Supplementary Note: Stepwise mutation of a nanobody against the flagellar protein FliT

The target was the flagellar protein FliT from Rhodohalobacter sp. SW132 (the sequence may be one domain of it).

Target sequence: MNNVQKQLDELIQKSSSILNELKNESPSIERIRETLDLRELNIEKLGMIASGFRMDELNENQQQIIREQFDRFADLHEQIETALKDELIRSRETLTSATRQRKAEQKYHVLEKPDITHF

Starting nanobody, numbered sequentially along the chain: QVQLQESGGGLVQAGGSLRLSCAASGSISSTYAMTWYRQAPGKQREWVATMMIFGYGAYASSVEGRFTLSRDNAKNTVYLQMNSLKPEDTAVYYCNLFLRGVEYWGQGTQVTVSS

In silico complex, binder last:
Amino acid sequence: MNNVQKQLDELIQKSSSILNELKNESPSIERIRETLDLRELNIEKLGMIASGFRMDELNENQQQIIREQFDRFADLHEQIETALKDELIRSRETLTSATRQRKAEQKYHVLEKPDITHF
Amino acid sequence: QVQLQESGGGLVQAGGSLRLSCAASGSISSTYAMTWYRQAPGKQREWVATMMIFGYGAYASSVEGRFTLSRDNAKNTVYLQMNSLKPEDTAVYYCNLFLRGVEYWGQGTQVTVSS
């Protein structure tokens, strides 16, 4: 398992854990925040190792696994954003101000990190 | 369903620059990965670069330092800025997306680099 696969697998596991928590009757905002913080470390590590990633050095099976991991994570991330939006609407200002700001910052910072993406 | 359209190809002298675009129809989250491939006549299709999730780019060693990925989320478009072009970069360039278990390909755009 290469480093990119490892980080994607961990992103998928943590993202699944967040979704499971959001489906609970009374989701723990603190547990979700902690898991989001840990997930950010995986995202940062993925960015650090991206420059060494060579899709064409992988066999076809490994390439397919990586494509499926990208697809799976993107789907989970979309579901998390939907579920967090619904929870923020229900939870109002007192419970969700820090979580709402962190979610927006995480999404913005990852998409806008030019040194990692050479933008 | 998604349709991909490449543009920005053409004829350029060695050392020159081109910017390729891959525009996607429909709404695509910026978290999905998008990939550029190229194929020269008589050669196998070659991976060029992947705009990974969260915007991180991975590049083939033959293009690293010369090619740069970027994304305009408002336009559902990924760009490939190609600088310091060489005759060996001559190929048809394709963008590719794997989304919800389905693989999508554009029709390709020709890049020709003359010496």
């Amino acid at each position: 398992m290469n480093n990119v696969q490892k980080q994607l697998d961990e992103l998928i596991q943590k993202s699944s854990s967040i979704l499971n928590e959001l489906k609970n009757e009374s989701p723990s905002i603190e547990r979700i925040r902690e898991t989001l913080d840990l997930r950010e470390l995986n995202i940062e590590k993925l960015g650090m190792i991206a420059s060494g990633f060579r899709m064409d050095e992988l066999n076809e099976n490994q390439q397919q696994i990586i494509r499926e991991q990208f697809d799976r994570f993107a789907d989970l991330h979309e579901q998390i954003e939907t579920a967090l939006k619904d929870e923020l609407i229900r939870s109002r200002e007192t419970l969700t101000s820090a979580t709402r700001q962190r979610k927006a910052e995480q999404k913005y910072h990852v998409l806008e990190k030019p040194d990692i993406t050479h933008f | 369903q998604v349709q991909l359209q490449e543009s920005g190809g053409g004829l350029v002298q060695a050392g020159g620059s081109l910017r390729l675009s891959c525009a996607a129809s429909g709404s695509i989250s910026s978290t999905y990965a998008m990939t550029w491939y190229r194929q020269a006549p008589g050669k196998q299709r070659e991976w060029v670069a992947t705009m990974m999730i969260f915007g991180y780019g991975a590049y083939a060693s033959s293009v690293e330092g010369r090619f740069t990925l970027s994304r305009d989320n408002a336009k559902n478009t990924v760009y490939l800025q190609m600088n310091s072009l060489k005759p060996e970069d001559t190929a048809v360039y394709y963008c590719n997306l794997f989304l919800r278990g389905v693989e999508y390909w554009g029709q390709g755009t020709q890049v020709t680099v003359s010496s």

All structures and binding effects described here were computed, not measured.

Step 1. The first step tested Y32K + G55S + Y59K, and the predicted effect was strongly negative, so the starting design remained the baseline. Y32, in CDR1, had rested against the target's A74. In CDR2, G55 had made no steady contact, while Y59 had used its backbone to hydrogen-bond the target's R54. The triple variant gave no reliable pose, so its new contacts cannot be described. One possible contributor is K59, which would have brought a positive charge towards the already positive R54, but the three mutations were not separated.

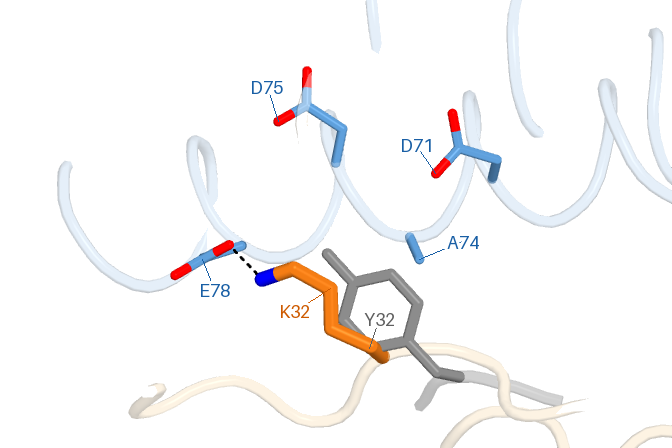
Close-up of Y32K, with the old side chain in gray, the new one in orange and the target's D71, A74, D75 and E78 in blue. In every panel, a dashed line is a polar contact in that particular model; the text follows the consensus of the predictions, so the two can differ.

Step 2. M52W was tested alone, and the predicted effect was strongly negative; the baseline was unchanged. M52 sits in CDR2, where its flexible, apolar side chain had lain among the target's V4, L46, A50 and F70. No trustworthy pose was obtained for W52. Tryptophan is also largely apolar, so polarity is an unlikely cause. Its greater bulk may not have been accommodated with the rest of the binder as it then was.

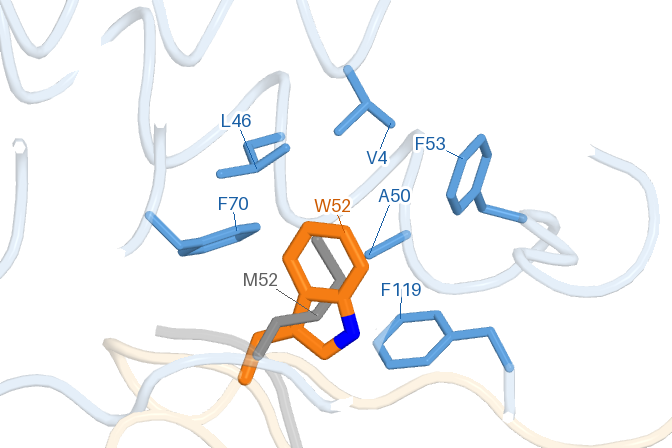
Close-up of M52W, with the target's V4, L46, A50, F53, F70 and F119.

Step 3. For G55L + F98E + R100K, the predicted effect was again strongly negative, and the baseline stood. F98, in CDR3, had covered the target's R67, E68 and D71. Its neighbor R100 had hydrogen-bonded D71 through its backbone and formed salt bridges with D75 and E78. G55 had no steady contact to lose. The variant's pose was not dependable. E98 would have replaced an aromatic ring with a negative charge close to the acidic E68 and D71, a plausible source of repulsion, whereas R100K kept its positive charge. The share of each mutation is unknown.

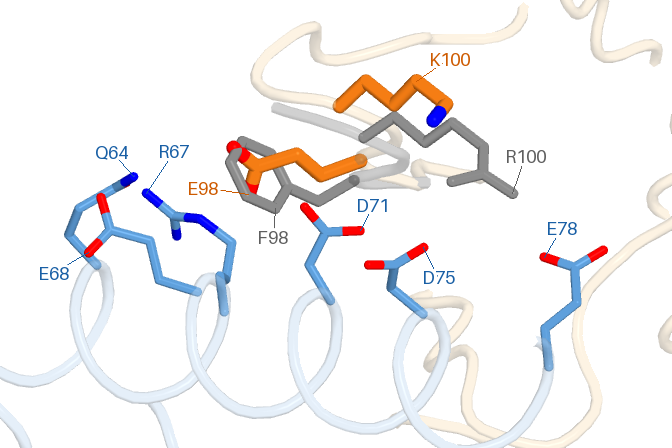
Close-up of F98E and R100K, the variant laid onto the earlier design's pose, with the target's Q64, R67, E68, D71, D75 and E78.

Step 4. E103D, a single mutation in CDR3, had a positive predicted effect and became the new baseline. E103 had only grazed the target's R67, whereas D103 formed a salt bridge with it. The negative charge was the same in both cases, so the shorter side chain probably placed it better. The gain came despite the loss of the salt bridge between the binder's R100 and the target's D75.

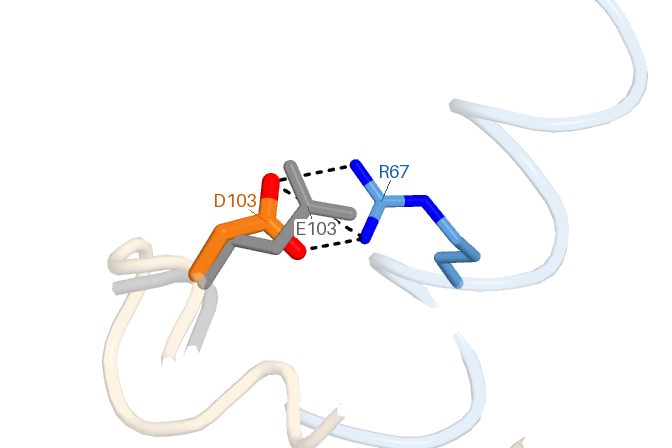
Close-up of E103D, with the target's R67.

Step 5. M52Y returned to the CDR2 position of step 2, and the predicted effect was negative; the design with D103 stayed the baseline. M52 had touched the target's V4, F53 and F70, but Y52 kept only F70. Elsewhere, the binder's A33 lost F70, I53 lost L46 and A58 lost F53. In return, T31 reached E78, I53 reached H77, and R100 regained its salt bridge with D75. The likeliest reading is that these gains did not make up for the lost apolar contacts.

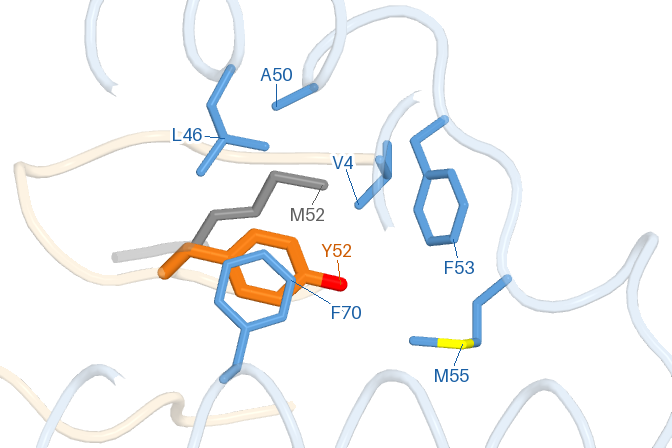
Close-up of M52Y, with the target's V4, L46, A50, F53, M55 and F70.

Step 6. G57I was introduced in CDR2, and the predicted effect was strongly negative, leaving the baseline as it was. G57 had come only lightly against the target's A50 and S51, so there was little contact to lose. The I57 variant did not yield a reliable pose, and the contacts do not explain the size of the drop.

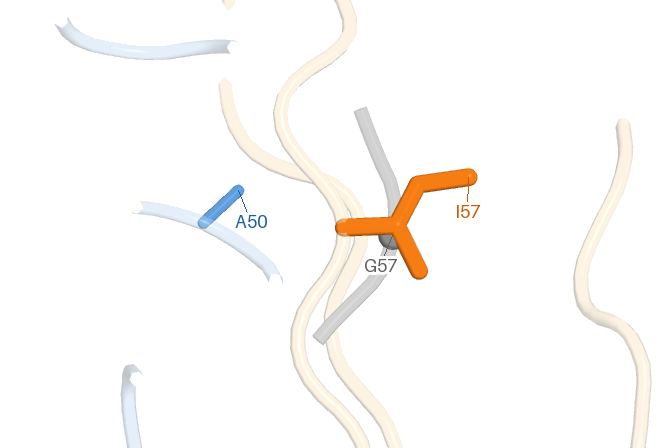
Close-up of G57I, the variant laid onto the earlier design's pose, with the target's A50.

Step 7. D103T altered the CDR3 residue introduced in step 4. The predicted effect was strongly negative, and D103 was kept. D103 had held a salt bridge with the target's R67. Threonine carries no charge and could not form one, which probably accounts for at least part of the loss, although the variant's pose was too uncertain to show what replaced it.

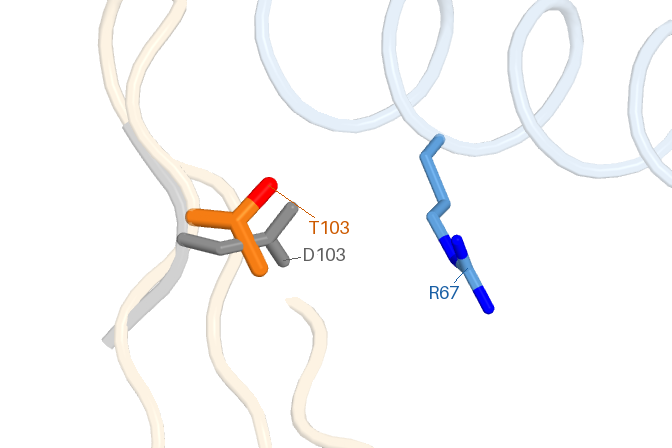
Close-up of D103T, with the target's R67.

Step 8. With Y56I, in CDR2, the predicted effect was positive, and I56 joined D103 in the baseline. The side chain of Y56 had hydrogen-bonded the backbone of the target's I43 and had also lain against I43, L46 and G47. I56 gave up the hydrogen bond and the contact with I43 but stayed against L46 and G47, while the neighboring M52 gained contact with L46. A purely apolar side chain probably suited this patch better than one carrying a hydroxyl.

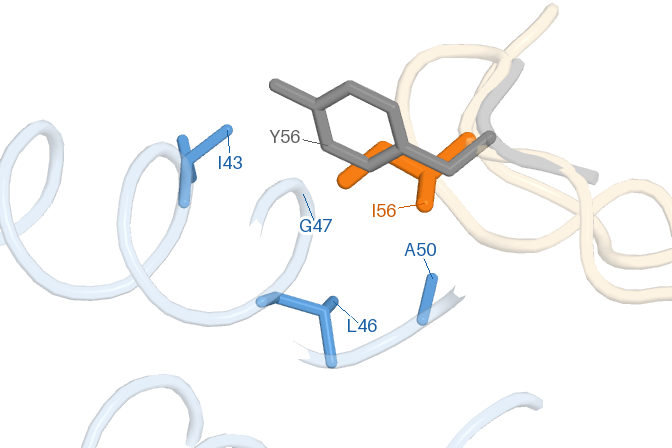
Close-up of Y56I, with the target's I43, L46, G47 and A50.

Step 9. T31I + Y32K + I53H combined two CDR1 mutations with one in CDR2. The predicted effect was negative, and the baseline did not change. T31 had touched the target's F73, A74 and H77, but I31 held no steady contact. K32 stayed against A74, as Y32 had. I53 had lain against L8, L46 and F73; the side chain of H53 instead hydrogen-bonded the backbone of F70 and met F73 and A74. Replacing an apolar side chain with a more polar one at position 53 may have cost more than the new hydrogen bond returned, but the mutations were tested only together.

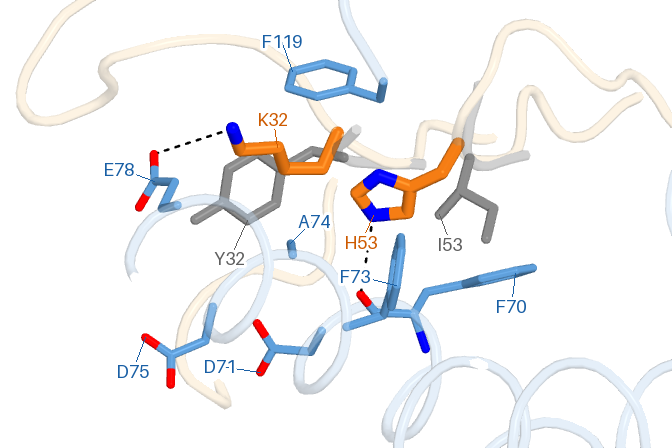
Close-up of I53H and Y32K, with the target's F70, D71, F73, A74, D75, E78 and F119.

Step 10. T31N + Y32G + M52W brought back the tryptophan of step 2 alongside two CDR1 mutations. The predicted effect was positive, and all three mutations entered the baseline. N31 only skimmed the target's A74, H77 and E78, and G32 made no steady contact, where T31 and Y32 had both touched A74. W52 lay against M55 and F70, having given up the L46 and F53 contacts of M52. Around it, the binder's I53 gained A74 and H77 and I56 gained F70, while A33 lost F70. The broad aromatic surface of W52 may have helped, perhaps with room made by the small G32. Because M52W alone had failed in the starting design, the gain cannot be assigned to any one mutation.

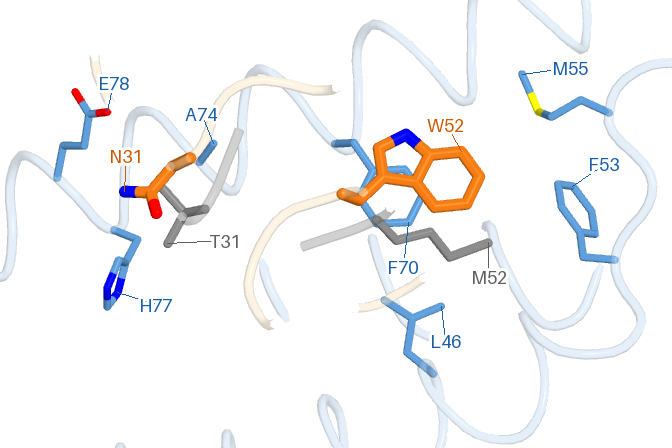
Close-up of M52W and T31N, with the target's L46, F53, M55, F70, A74, H77 and E78.

Step 11. S29N, in CDR1, was predicted to be neutral, and S29 was retained. S29 had hydrogen-bonded the target's E78, while N29 only brushed against it. Losing this bond without a visible penalty suggests that it contributed little to the predicted binding.

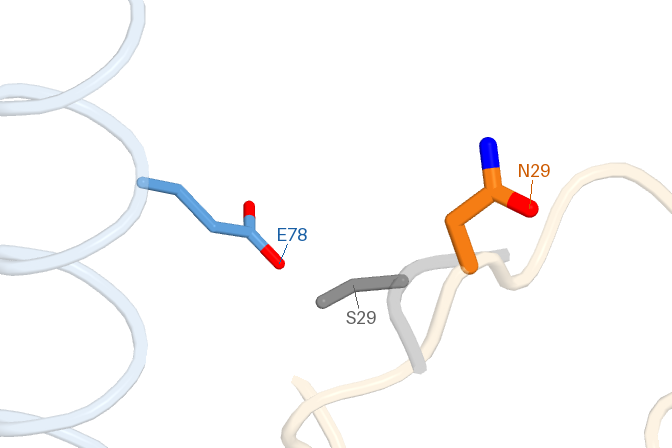
Close-up of S29N, with the target's E78.

Step 12. S29L + N31G + F54V spanned CDR1 and CDR2. Its predicted effect was strongly negative, and the baseline was kept. L29 lost the hydrogen bond to the target's E78, and G31 kept only a light touch on A74. In CDR2, F54 had filled the space beside I43, F73 and H77; V54 held I43 and H77 but lost F73, while W52 gained F53. Valine is smaller and has no aromatic ring, which may have weakened this contact, though the combination does not isolate F54V.

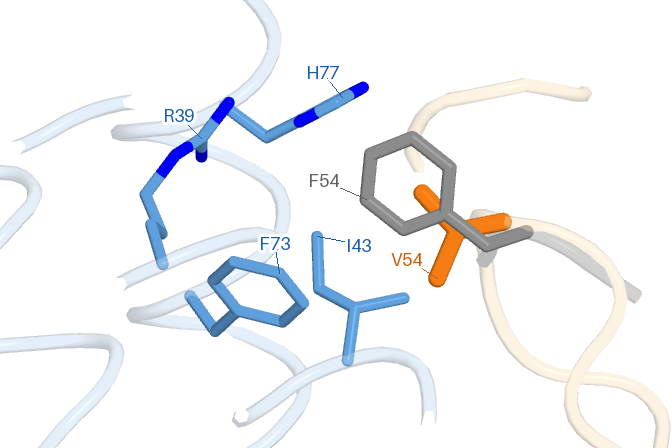
Close-up of F54V, with the target's R39, I43, F73 and H77.

Step 13. G57L + F98Y + G101D gave a neutral predicted effect, and the baseline was unchanged. L57 grazed the target's A50 and S51 much as G57 had. Y98 kept R67 and D71, lost E68 and gained a hydrogen bond to Q64. D101 preserved the backbone hydrogen bond to D71 but set a negative charge close to E68. Y98 kept the aromatic ring of F98, which may be why the change was tolerated, although opposing effects within the trio could have cancelled out.

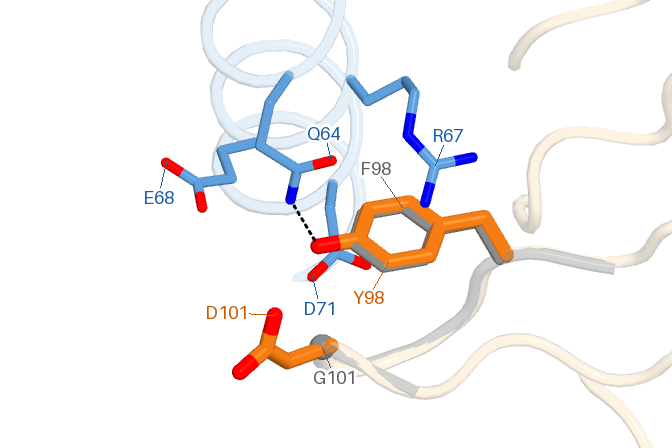
Close-up of F98Y and G101D, with the target's Q64, R67, E68 and D71.

Step 14. F54N + N96K + F98K produced a strongly negative predicted effect, and the baseline remained in place. N54 lost every steady contact that F54 had made with the target's I43, F73 and H77. K96 lost the light touch of N96 on R67, and K98 retained only D71 of the three residues F98 had covered. The binder also shifted on the target: W47 and S61 lost their packing against R54, and Y59 lost its backbone hydrogen bond to the same residue. New hydrogen bonds from W52 to D71 and from S61 to D56 did not compensate. Losing two aromatic side chains is a plausible cause, but the mutations were not separated.

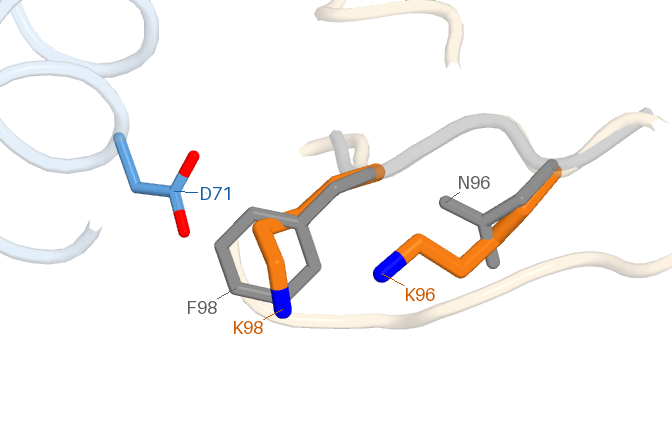
Close-up of F98K and N96K, the old binder laid onto the new pose, with the target's D71.

Step 15. G57H placed a third kind of side chain at position 57 in CDR2. The predicted effect was neutral, and G57 was kept. Like glycine, H57 only skimmed the target's A50 and S51. The nearly unchanged contact fits the unchanged outcome.

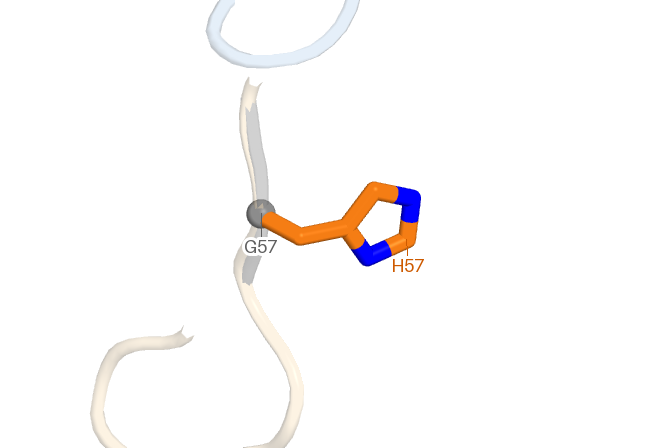
Close-up of G57H, with no target residue close enough to be drawn.

Step 16. W52L tested the CDR2 tryptophan on its own, and the predicted effect was strongly negative, so W52 stayed. L52 kept the target's F70 but lost M55. The binder's I53 lost A74 and H77, and I56 lost F70, while N31 gained A74 and A33 gained F70. Leucine is apolar but smaller and not aromatic, so it probably could not replace the surface that W52 offered.

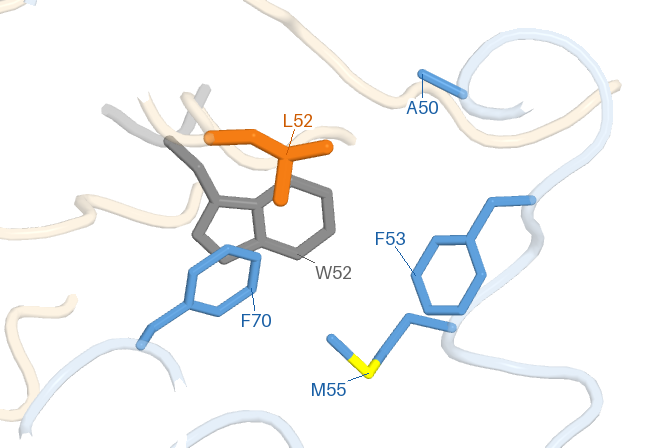
Close-up of W52L, with the target's A50, F53, M55 and F70.

The best design overall was the baseline set in step 10, which carried T31N, Y32G, M52W, Y56I and E103D. Compared with the starting nanobody, its predicted effect was strongly positive.

Final nanobody sequence: QVQLQESGGGLVQAGGSLRLSCAASGSISSNGAMTWYRQAPGKQREWVATMWIFGIGAYASSVEGRFTLSRDNAKNTVYLQMNSLKPEDTAVYYCNLFLRGVDYWGQGTQVTVSS

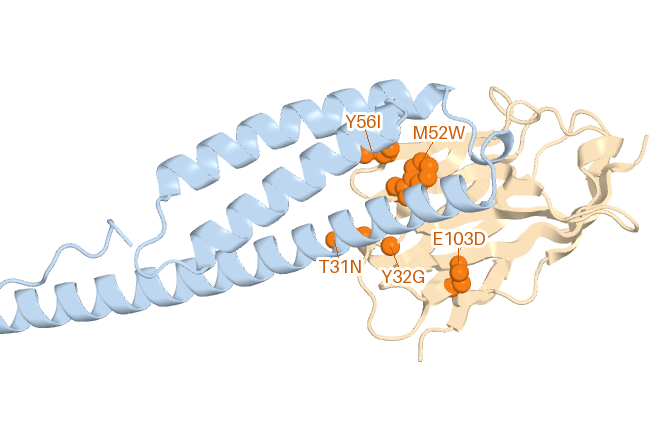
The whole final complex, with the target in pale blue, the binder in pale orange and the side chains that differ from the start shown as orange spheres.

What this target favors in a binder

The predictions favor an apolar, partly aromatic CDR2 surface against the target's helices. Position 52 favored tryptophan once the surrounding residues had changed; leucine was then much worse, and tyrosine had been worse than methionine in an earlier background. Position 56 favored isoleucine over tyrosine. Phenylalanine at 54 and isoleucine at 53 appear worth keeping, although their replacements were tested only in combinations.

In CDR3, position 103 needs a negative charge for the target's R67, and aspartate was preferred to glutamate. Position 98 seems to want an aromatic ring: tyrosine was tolerated within a neutral combination, whereas glutamate and lysine appeared only in strongly negative ones. R100 faces acidic target residues, so its positive charge is sensible to keep, though this was never tested alone.

Small residues at 31 and 32 accompanied the gain from W52, but their own effects remain unresolved. Position 57 accepted histidine, and leucine within a combination, but not isoleucine, so size alone does not explain its behavior. The hydrogen bond from S29 to the target's E78 appears dispensable. The clearest changes to avoid are losing the charge at 103 and shrinking W52; polar or charged replacements at 54 and 98 also look risky.